The starting design is a nanobody directed at a DUF3127 domain-containing protein, and the target sequence may cover only one domain of it.

Target: MDLVLNCKVKKVGQLQTGTSKAGNPWQKRNLLVEEIGSMYAKEVYFYVMGNLCDLQLKEGDTITAHLEIRAREYQGKYYNEVGCFKIDMPQLAQAPAPAPSPAPAQPERRDDLPF

Starting design: QVQLQESGGGLVEAGGSLRLSCLGSGLTYGFFQMGWFRQAPGKEREFVASIYRYGDSTNYADSVKGRFTISRDNAKNTVYLQMSSLKPEDTAVYYCAGDYDIYTSVWGQGTQVTVSS

Modelled complex:
């Protein structure tokens, strides 16, 4: 599923780094955004991974986010995961700085979730 | 059942090149990232390179930077490792591994790469 959202950045989360069970390094960053072009604009919370974490996004930036929503099961419960795999910026893309290894699970989820 | 299948290994002289492939089957959306690992006889398995499912984000072990290139073809559910300037110390069984999330991973069976001097 590829959902396209035009939005304004509200908060940029801290960089999270770590290694997967197999040992692949990862990095993740959570974003809070507000949709653009709706009378009843909603806030949306999603994460980016990899080099997208190195985009120097700031509060107020306008972006087009390409989202993927998928269900996750953990200990008999289902949770929706909202990930962003592409960001288009109408102004400029800055050259990203190298990032450290990814961090553990998002603070917004229960600690027993496998992310 | 999700399976990973490596291919492209073989015997090559030092300074030569090989291209490894890792084909995934039984995947709905695939892994959020896939990586290559290697294990030489008597040594622990070590990370070689990884690539995210989307975008061009890659990681490399220092020992292979500039010599190996990881790439992907999402339409074929395949990840490639182009190995160049091969050295005898690159001799190992090469494994691919995919991550569904940071806690759940699947491994391939491995393919032998042997670099002769």
């Amino acid at each position: 599923m590829d959902l396209v959202l035009n939005c304004k950045v509200k908060k940029v989360g801290q960089l999270q780094t770590g290694t997967s069970k197999a040992g692949n390094p990862w990095q993740k960053r959570n974003l809070l955004v507000e949709e653009i072009g709706s009378m009843y604009a909603k806030e949306v919370y999603f994460y980016v991974m990899g080099n997208l974490c190195d985009l120097q996004l700031k509060e107020g930036d306008t972006i087009t986010a390409h989202l993927e929503i998928r269900a996750r099961e953990y200990q008999g419960k289902y949770y929706n995961e909202v990930g962003c795999f592409k960001i288009d910026m109408p102004q400029l893309a800055q050259a990203p700085a190298p990032a450290p290894s990814p961090a553990p699970a998002q603070p917004e989820r229960r600690d027993d979730l496998p992310f | 059942q999700v399976q990973l299948q490596e291919s492209g290994g073989g015997l090559v002289e030092a300074g030569g090149s090989l291209r490894l492939s890792c084909l995934g089957s039984g995947l709905t959306y695939g892994f959020f990232q896939m990586g290559w690992f290697r294990q030489a006889p008597g040594k622990e398995r070590e990370f070689v390179a990884s690539i995210y499912r989307y975008g061009d984000s890659t990681n490399y072990a220092d020992s292979v930077k500039g010599r190996f290139t990881i790439s992907r073809d999402n339409a074929k559910n395949t990840v490639y490792l182009q190995m160049s300037s091969l050295k005898p110390e690159d001799t190992a069984v090469y494994y691919c591994a995919g991550d569904y999330d940071i806690y759940t991973s699947v491994w391939g069976q491995g393919t032998q790469v042997t670099v002769s001097s």

Every structure here, and every gain, loss or lack of change, is a computed estimate rather than a measurement. Residues are numbered sequentially along each chain, with no antibody numbering scheme.

The binder's CDR3 and framework residues F37, F47 and W107 gather around the target's S20 to W26, a stretch of strands with a turn at K21 and A22. CDR2 reaches the target's M49 to N51 and F85, while binder R53 and D101 form salt bridges with target E68 and R72, respectively. Each step mutates the incumbent, the best design so far.

We begin with Y52F/S57A, which removes two CDR2 hydroxyls. Y52 lies against target W26, M49 and G50 and hydrogen-bonds to the Q27 backbone, while S57 touches G50 and hydrogen-bonds to N51. Under Y52F/S57A, the predicted affinity moves downward. Both new residues keep the packing but lose the hydrogen bonds, which probably explains the decline.

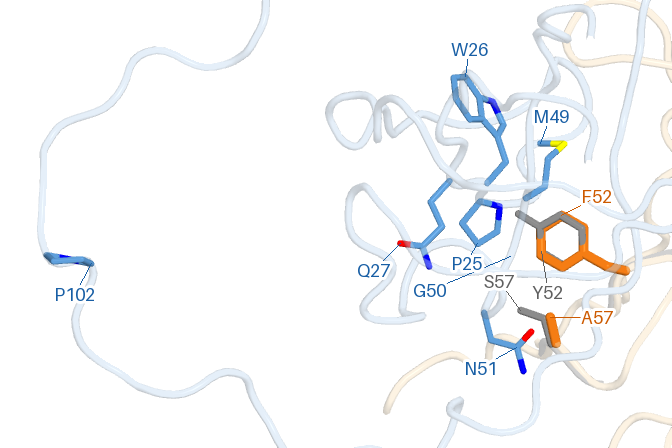
Y52F/S57A near target W26, Q27 and N51, with old side chains in gray, new ones in orange and target residues in blue. Throughout, dashed lines are the polar contacts of just the one model drawn; the text goes by what most predictions agree on, which may be fewer bonds.

D101S/Y103F alters CDR3, where D101 pairs with target R72 and Y103 grazes K21. Judged against the incumbent, it confers greatly diminished predicted binding. No reliable pose emerges. Serine cannot form the salt bridge, but we cannot separate that loss from the change at 103.

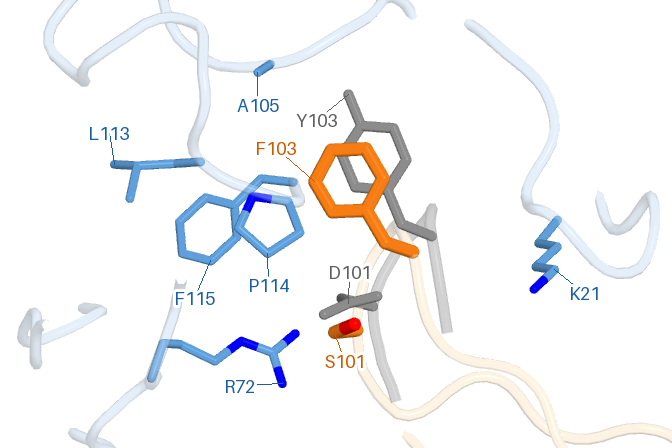
D101S/Y103F, overlaid on the incumbent's pose, near target K21 and R72.

A97I/Y103V changes two marginal CDR3 contacts, A97 with target A22 and N24, and Y103 with K21. According to the prediction, this variant binds far worse than the incumbent. Its placement is uncertain, and such light contacts do little to explain why.

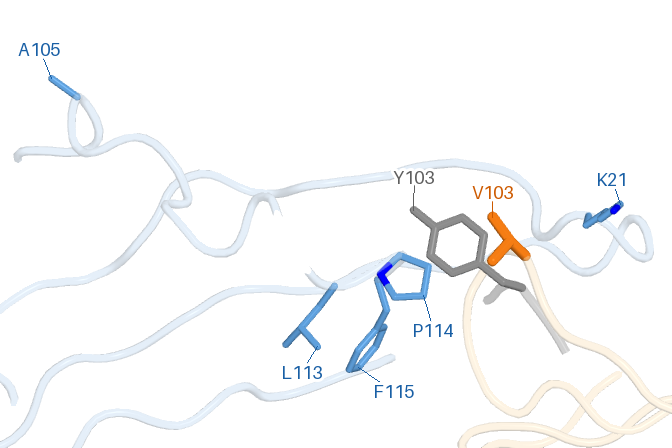
Y103V beside target K21.

In G35R/D99N/S105G, CDR1's G35 brushes target N24, D99 hydrogen-bonds to S20 and N24, and S105 to the A22 backbone. The computed affinity falls steeply, leaving no dependable pose. Arginine may crowd the site, asparagine changes the hydrogen-bonding pattern, and glycine has no hydroxyl to offer.

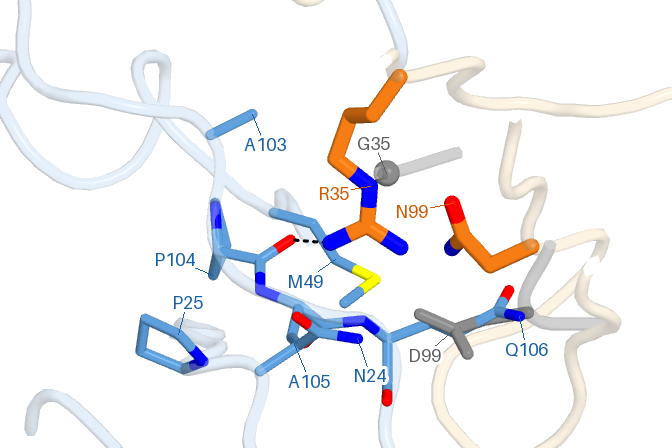
G35R and D99N near target N24 and P25.

Y54V/S105D replaces the CDR2 tyrosine resting on target F85 and the serine bonded to A22. It confers much weaker predicted binding than the incumbent, and the complex cannot be modelled with confidence. Valine may be too short, and aspartate cannot ordinarily donate a hydrogen bond as serine does.

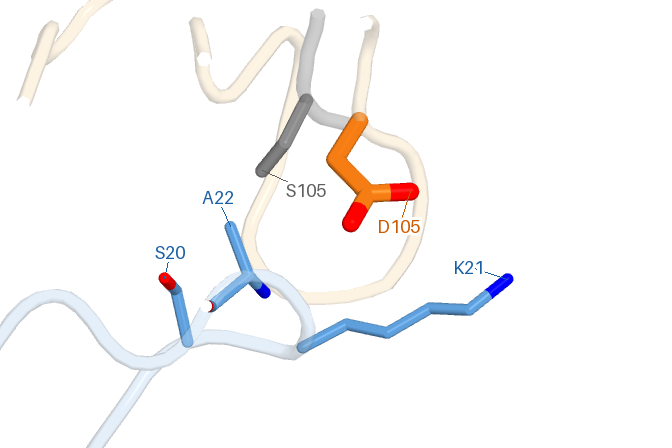
S105D beside target S20, K21 and A22.

Next comes Y54L/I102P/Y103D. Y54 touches target F85, I102 rests on W26 and makes a backbone-to-backbone hydrogen bond with K21, and Y103 skims K21. This variant is predicted to bind better and becomes the incumbent. L54 now reaches target Y47, E68 and G83 as well as F85, P102 preserves isoleucine's contacts, and D103 remains peripheral. Broader packing and a stiffer CDR3 may both help. The gain comes despite losing binder D101's salt bridge and Q33's hydrogen bond to target P25, so neither appears essential.

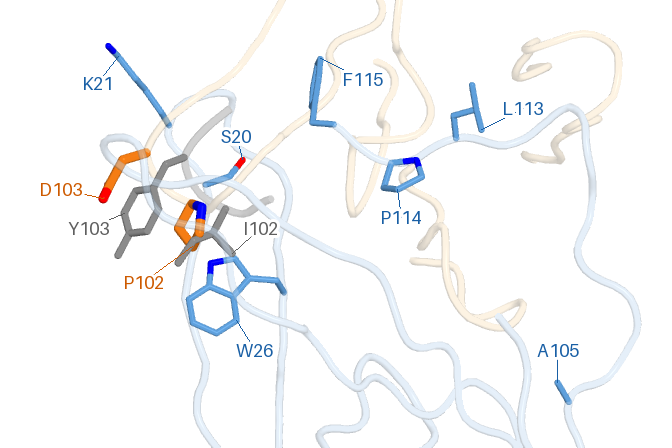
I102P and Y103D near target S20, K21 and W26.

Y29E/P102L changes a CDR1 residue whose backbone now bonds to target R70, along with the proline against K21 and W26. The predicted affinity moves downward. Both positions retain their contacts, but binder F32 no longer rests on target W26. Glutamate gains no salt bridge with R70, and leucine may loosen the loop.

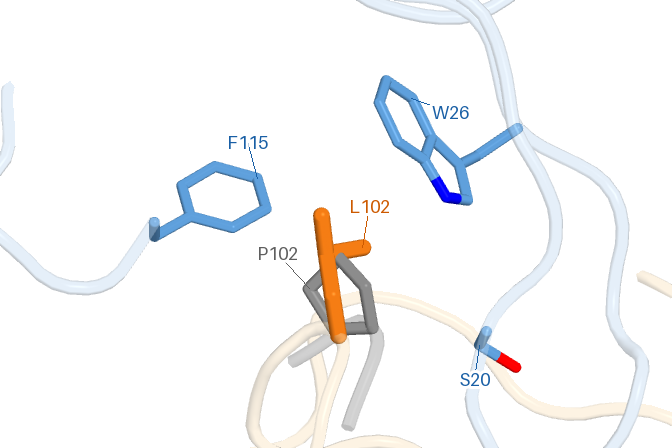
P102L near target S20 and W26.

In G30R/L54G/D103E, G30 has a backbone hydrogen bond to target R70, L54 covers the patch around F85, and D103 grazes K21. Judged against the incumbent, predicted binding is sharply diminished. The pose shifts: R30 only brushes target E68, G54 makes no lasting contact, and E103 stays marginal. Binder Q33 loses a hydrogen bond to target N24, although D101 recovers its salt bridge. Losing leucine's packing is one plausible cause.

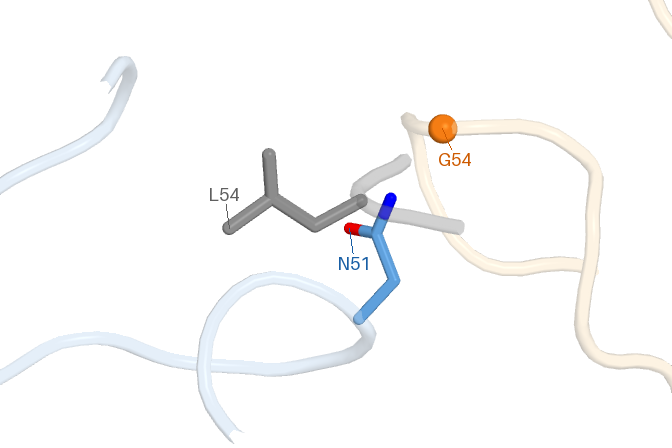
L54G and target N51, with the earlier binder overlaid on the variant's pose.

L54F/S57A changes the leucine on the target's F85 patch and the serine bonded to the N51 backbone. The prediction has this variant binding far worse, with no settled pose. A rigid ring may fit less well than leucine, though the starting design accommodates tyrosine here, and S57A could be responsible.

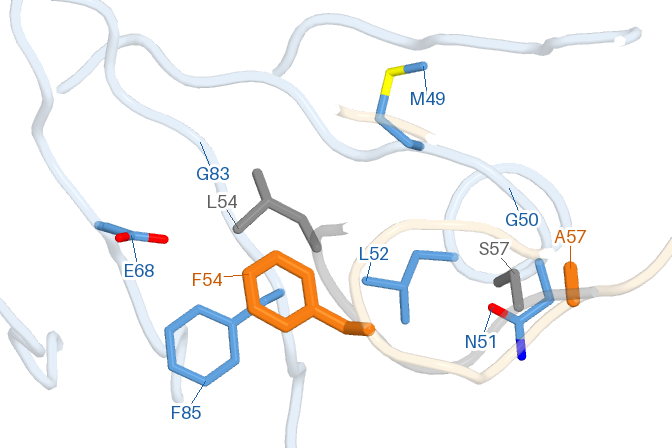
L54F/S57A near target G50, N51, E68 and F85.

Y29F/G30V/S105G alters both CDR1 residues whose backbones bond to target R70, plus the serine at A22. The modelled affinity drops a long way, and no trustworthy pose results. Branched valine may distort CDR1, while glycine again removes the side-chain bond to A22.

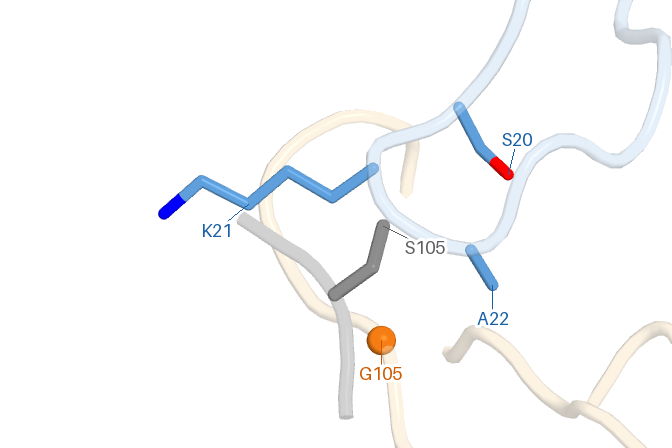
S105G beside target S20, K21 and A22.

G35L/S57H enlarges the glycine near target N24 and the serine against G50 and N51. It confers greatly reduced predicted binding, with no convincing placement. Either site may lack room for the added bulk.

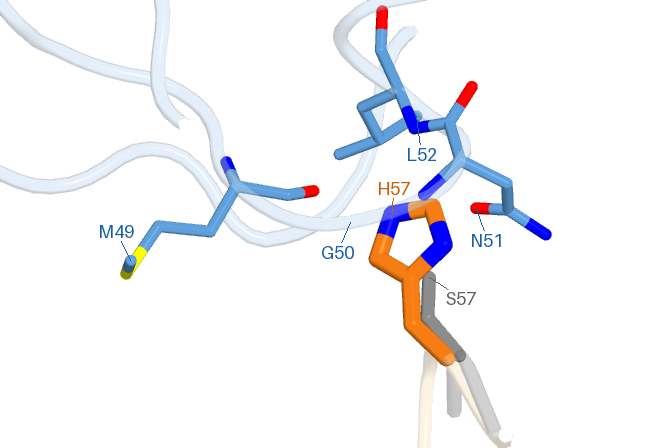
G35L/S57H at position 57, overlaid on the incumbent's pose, near target G50 and N51.

G30S/D56G changes the glycine bonded to target R70 and a CDR2 aspartate with no stable target contact. According to the prediction, this variant binds better, and it becomes the incumbent. Neither new residue touches the target consistently, so the contacts do not explain the gain. An effect on loop shape is possible.

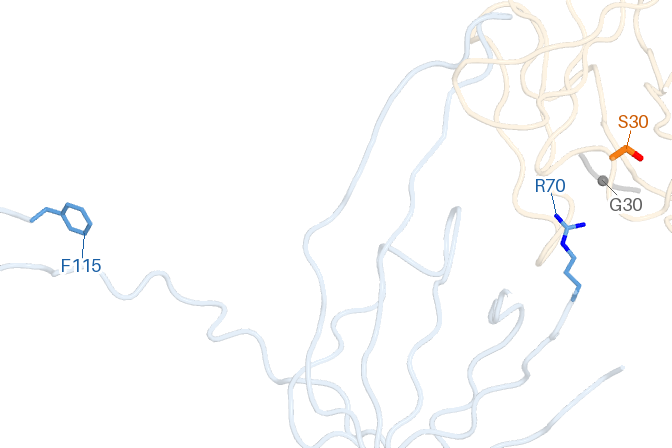
G30S near target R70.

S57A/P102V revisits the serine bonded to target N51 and the proline against K21 and W26. The predicted affinity falls markedly. V102 retains proline's contacts, but A57 loses the hydrogen bond and hardly reaches N51. A weaker CDR2 hold and a more flexible CDR3 could both contribute.

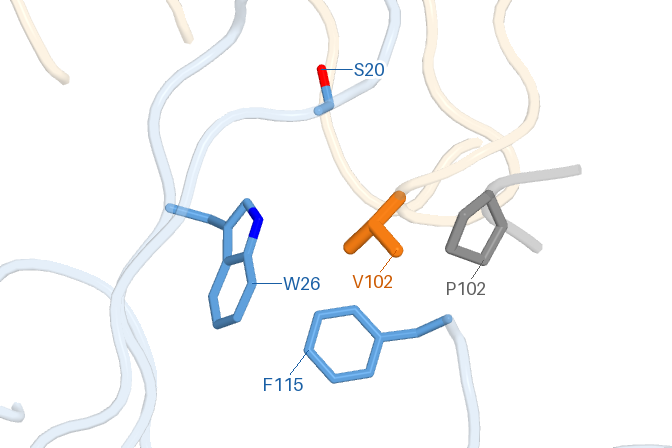
P102V near target S20 and W26.

Y29F/Y52F removes hydroxyls from Y29, now just brushing target R70, and Y52, which bonds to the Q27 backbone. Predicted binding is far below the incumbent's, and the pose is unresolved. As in the first step, losing the Q27 bond is a likely contributor, though Y52F is not tested alone.

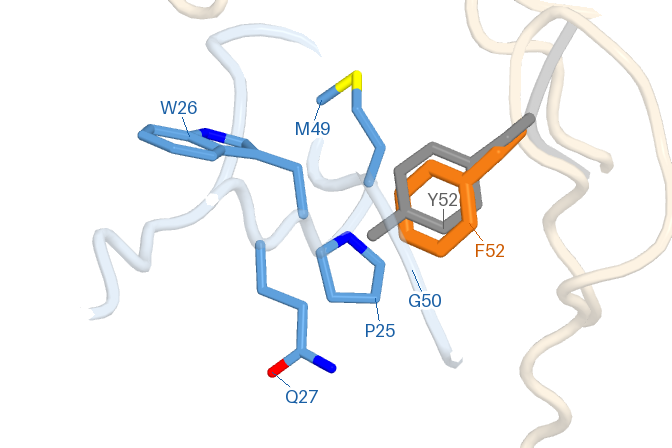
Y52F, overlaid on the incumbent's pose, near target W26, Q27 and M49.

Y52W/A97Q enlarges that same tyrosine, seated on target W26, M49 and G50, and the alanine near A22 and N24. The variant is expected to bind far worse and yields no reliable pose. Tryptophan cannot reproduce the hydroxyl's geometry, and glutamine may crowd position 97, as isoleucine may have earlier.

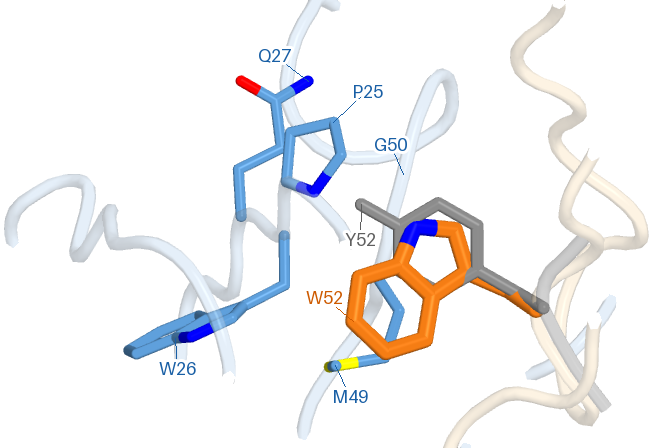
Y52W near target W26, Q27, M49 and G50.

In L54M/S57G, L54 contacts target Y47, E68 and G83 to F85, while S57 lies against G50 and bonds to the N51 backbone. The predicted affinity moves upward, giving a new incumbent. M54 packs on just E68 and F85, and G57 scarcely touches N51, but binder G56 gains a backbone-to-backbone hydrogen bond with N51. Two adjacent glycines may let CDR2 bend so that its main chain takes over serine's role.

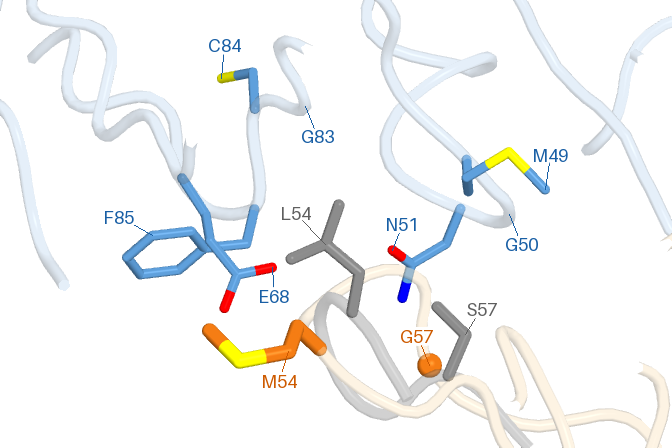
L54M/S57G near target G50, N51, E68 and F85.

Y29P/G57N changes the tyrosine whose backbone again bonds to target R70 and the glycine beside N51. Judged against the incumbent, it confers much poorer predicted binding. P29 loses steady contact. N57 packs on target N51 and binder Q33 gains a bond to N24, but three binder contacts disappear: M54 with E68, G56 with N51, and Y100 with R72. Both loops may have been reshaped.

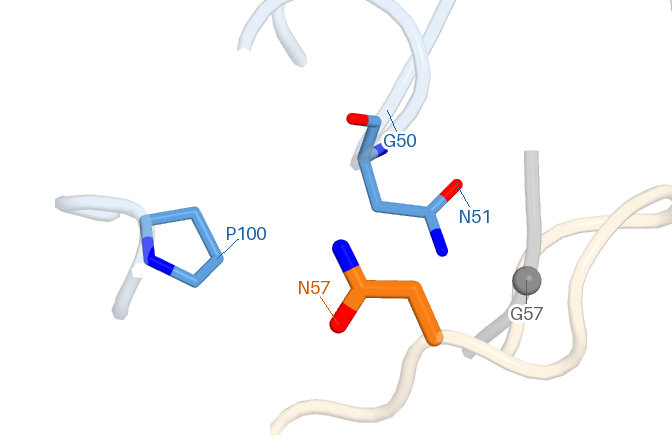
G57N beside target G50 and N51.

The best design overall carries G30S/Y54M/D56G/S57G/I102P/Y103D. It is predicted to bind far better than the start, with a confidently modelled interface.

Final design: QVQLQESGGGLVEAGGSLRLSCLGSGLTYSFFQMGWFRQAPGKEREFVASIYRMGGGTNYADSVKGRFTISRDNAKNTVYLQMSSLKPEDTAVYYCAGDYDPDTSVWGQGTQVTVSS

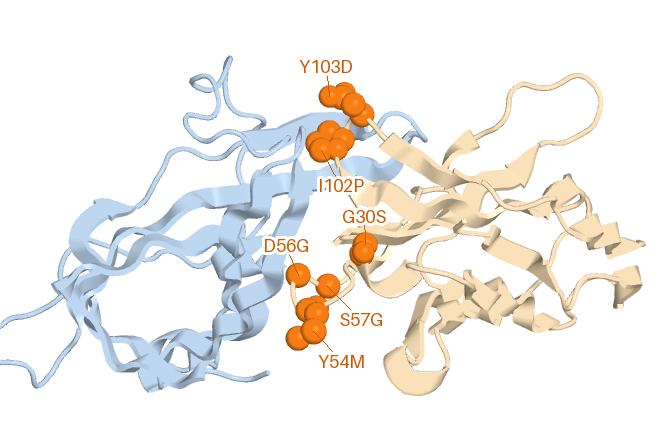
The final complex, with the target in pale blue, the binder in pale orange and side chains that differ from the start as orange spheres.

Because mutations always arrive in groups, preferences at single positions remain inferences. Around the target's S20 to W26, the predictions favor binder D99 and S105 as hydrogen-bonding partners, proline at 102 against W26, and the aromatic framework residues F37, F47 and W107. Across the target's W26, Q27 and M49, they favor tyrosine at 52, which supplies both a ring and a hydroxyl.

Near target E68 and F85, the predictions favor a flexible hydrophobic side chain at 54, methionine or leucine, beside the unaltered R53 salt bridge. At target N51 they favor glycines at binder 56 and 57. Target R70 and R72 are held largely through the binder's backbone at 29, 30 and 100, with tyrosine retained at 29 and serine at 30.

The changes to avoid, on these predictions, are added bulk at binder positions 35 and 97, alanine or larger residues at 57, a very short side chain at 54, and loss of the hydroxyl at 52 or 105.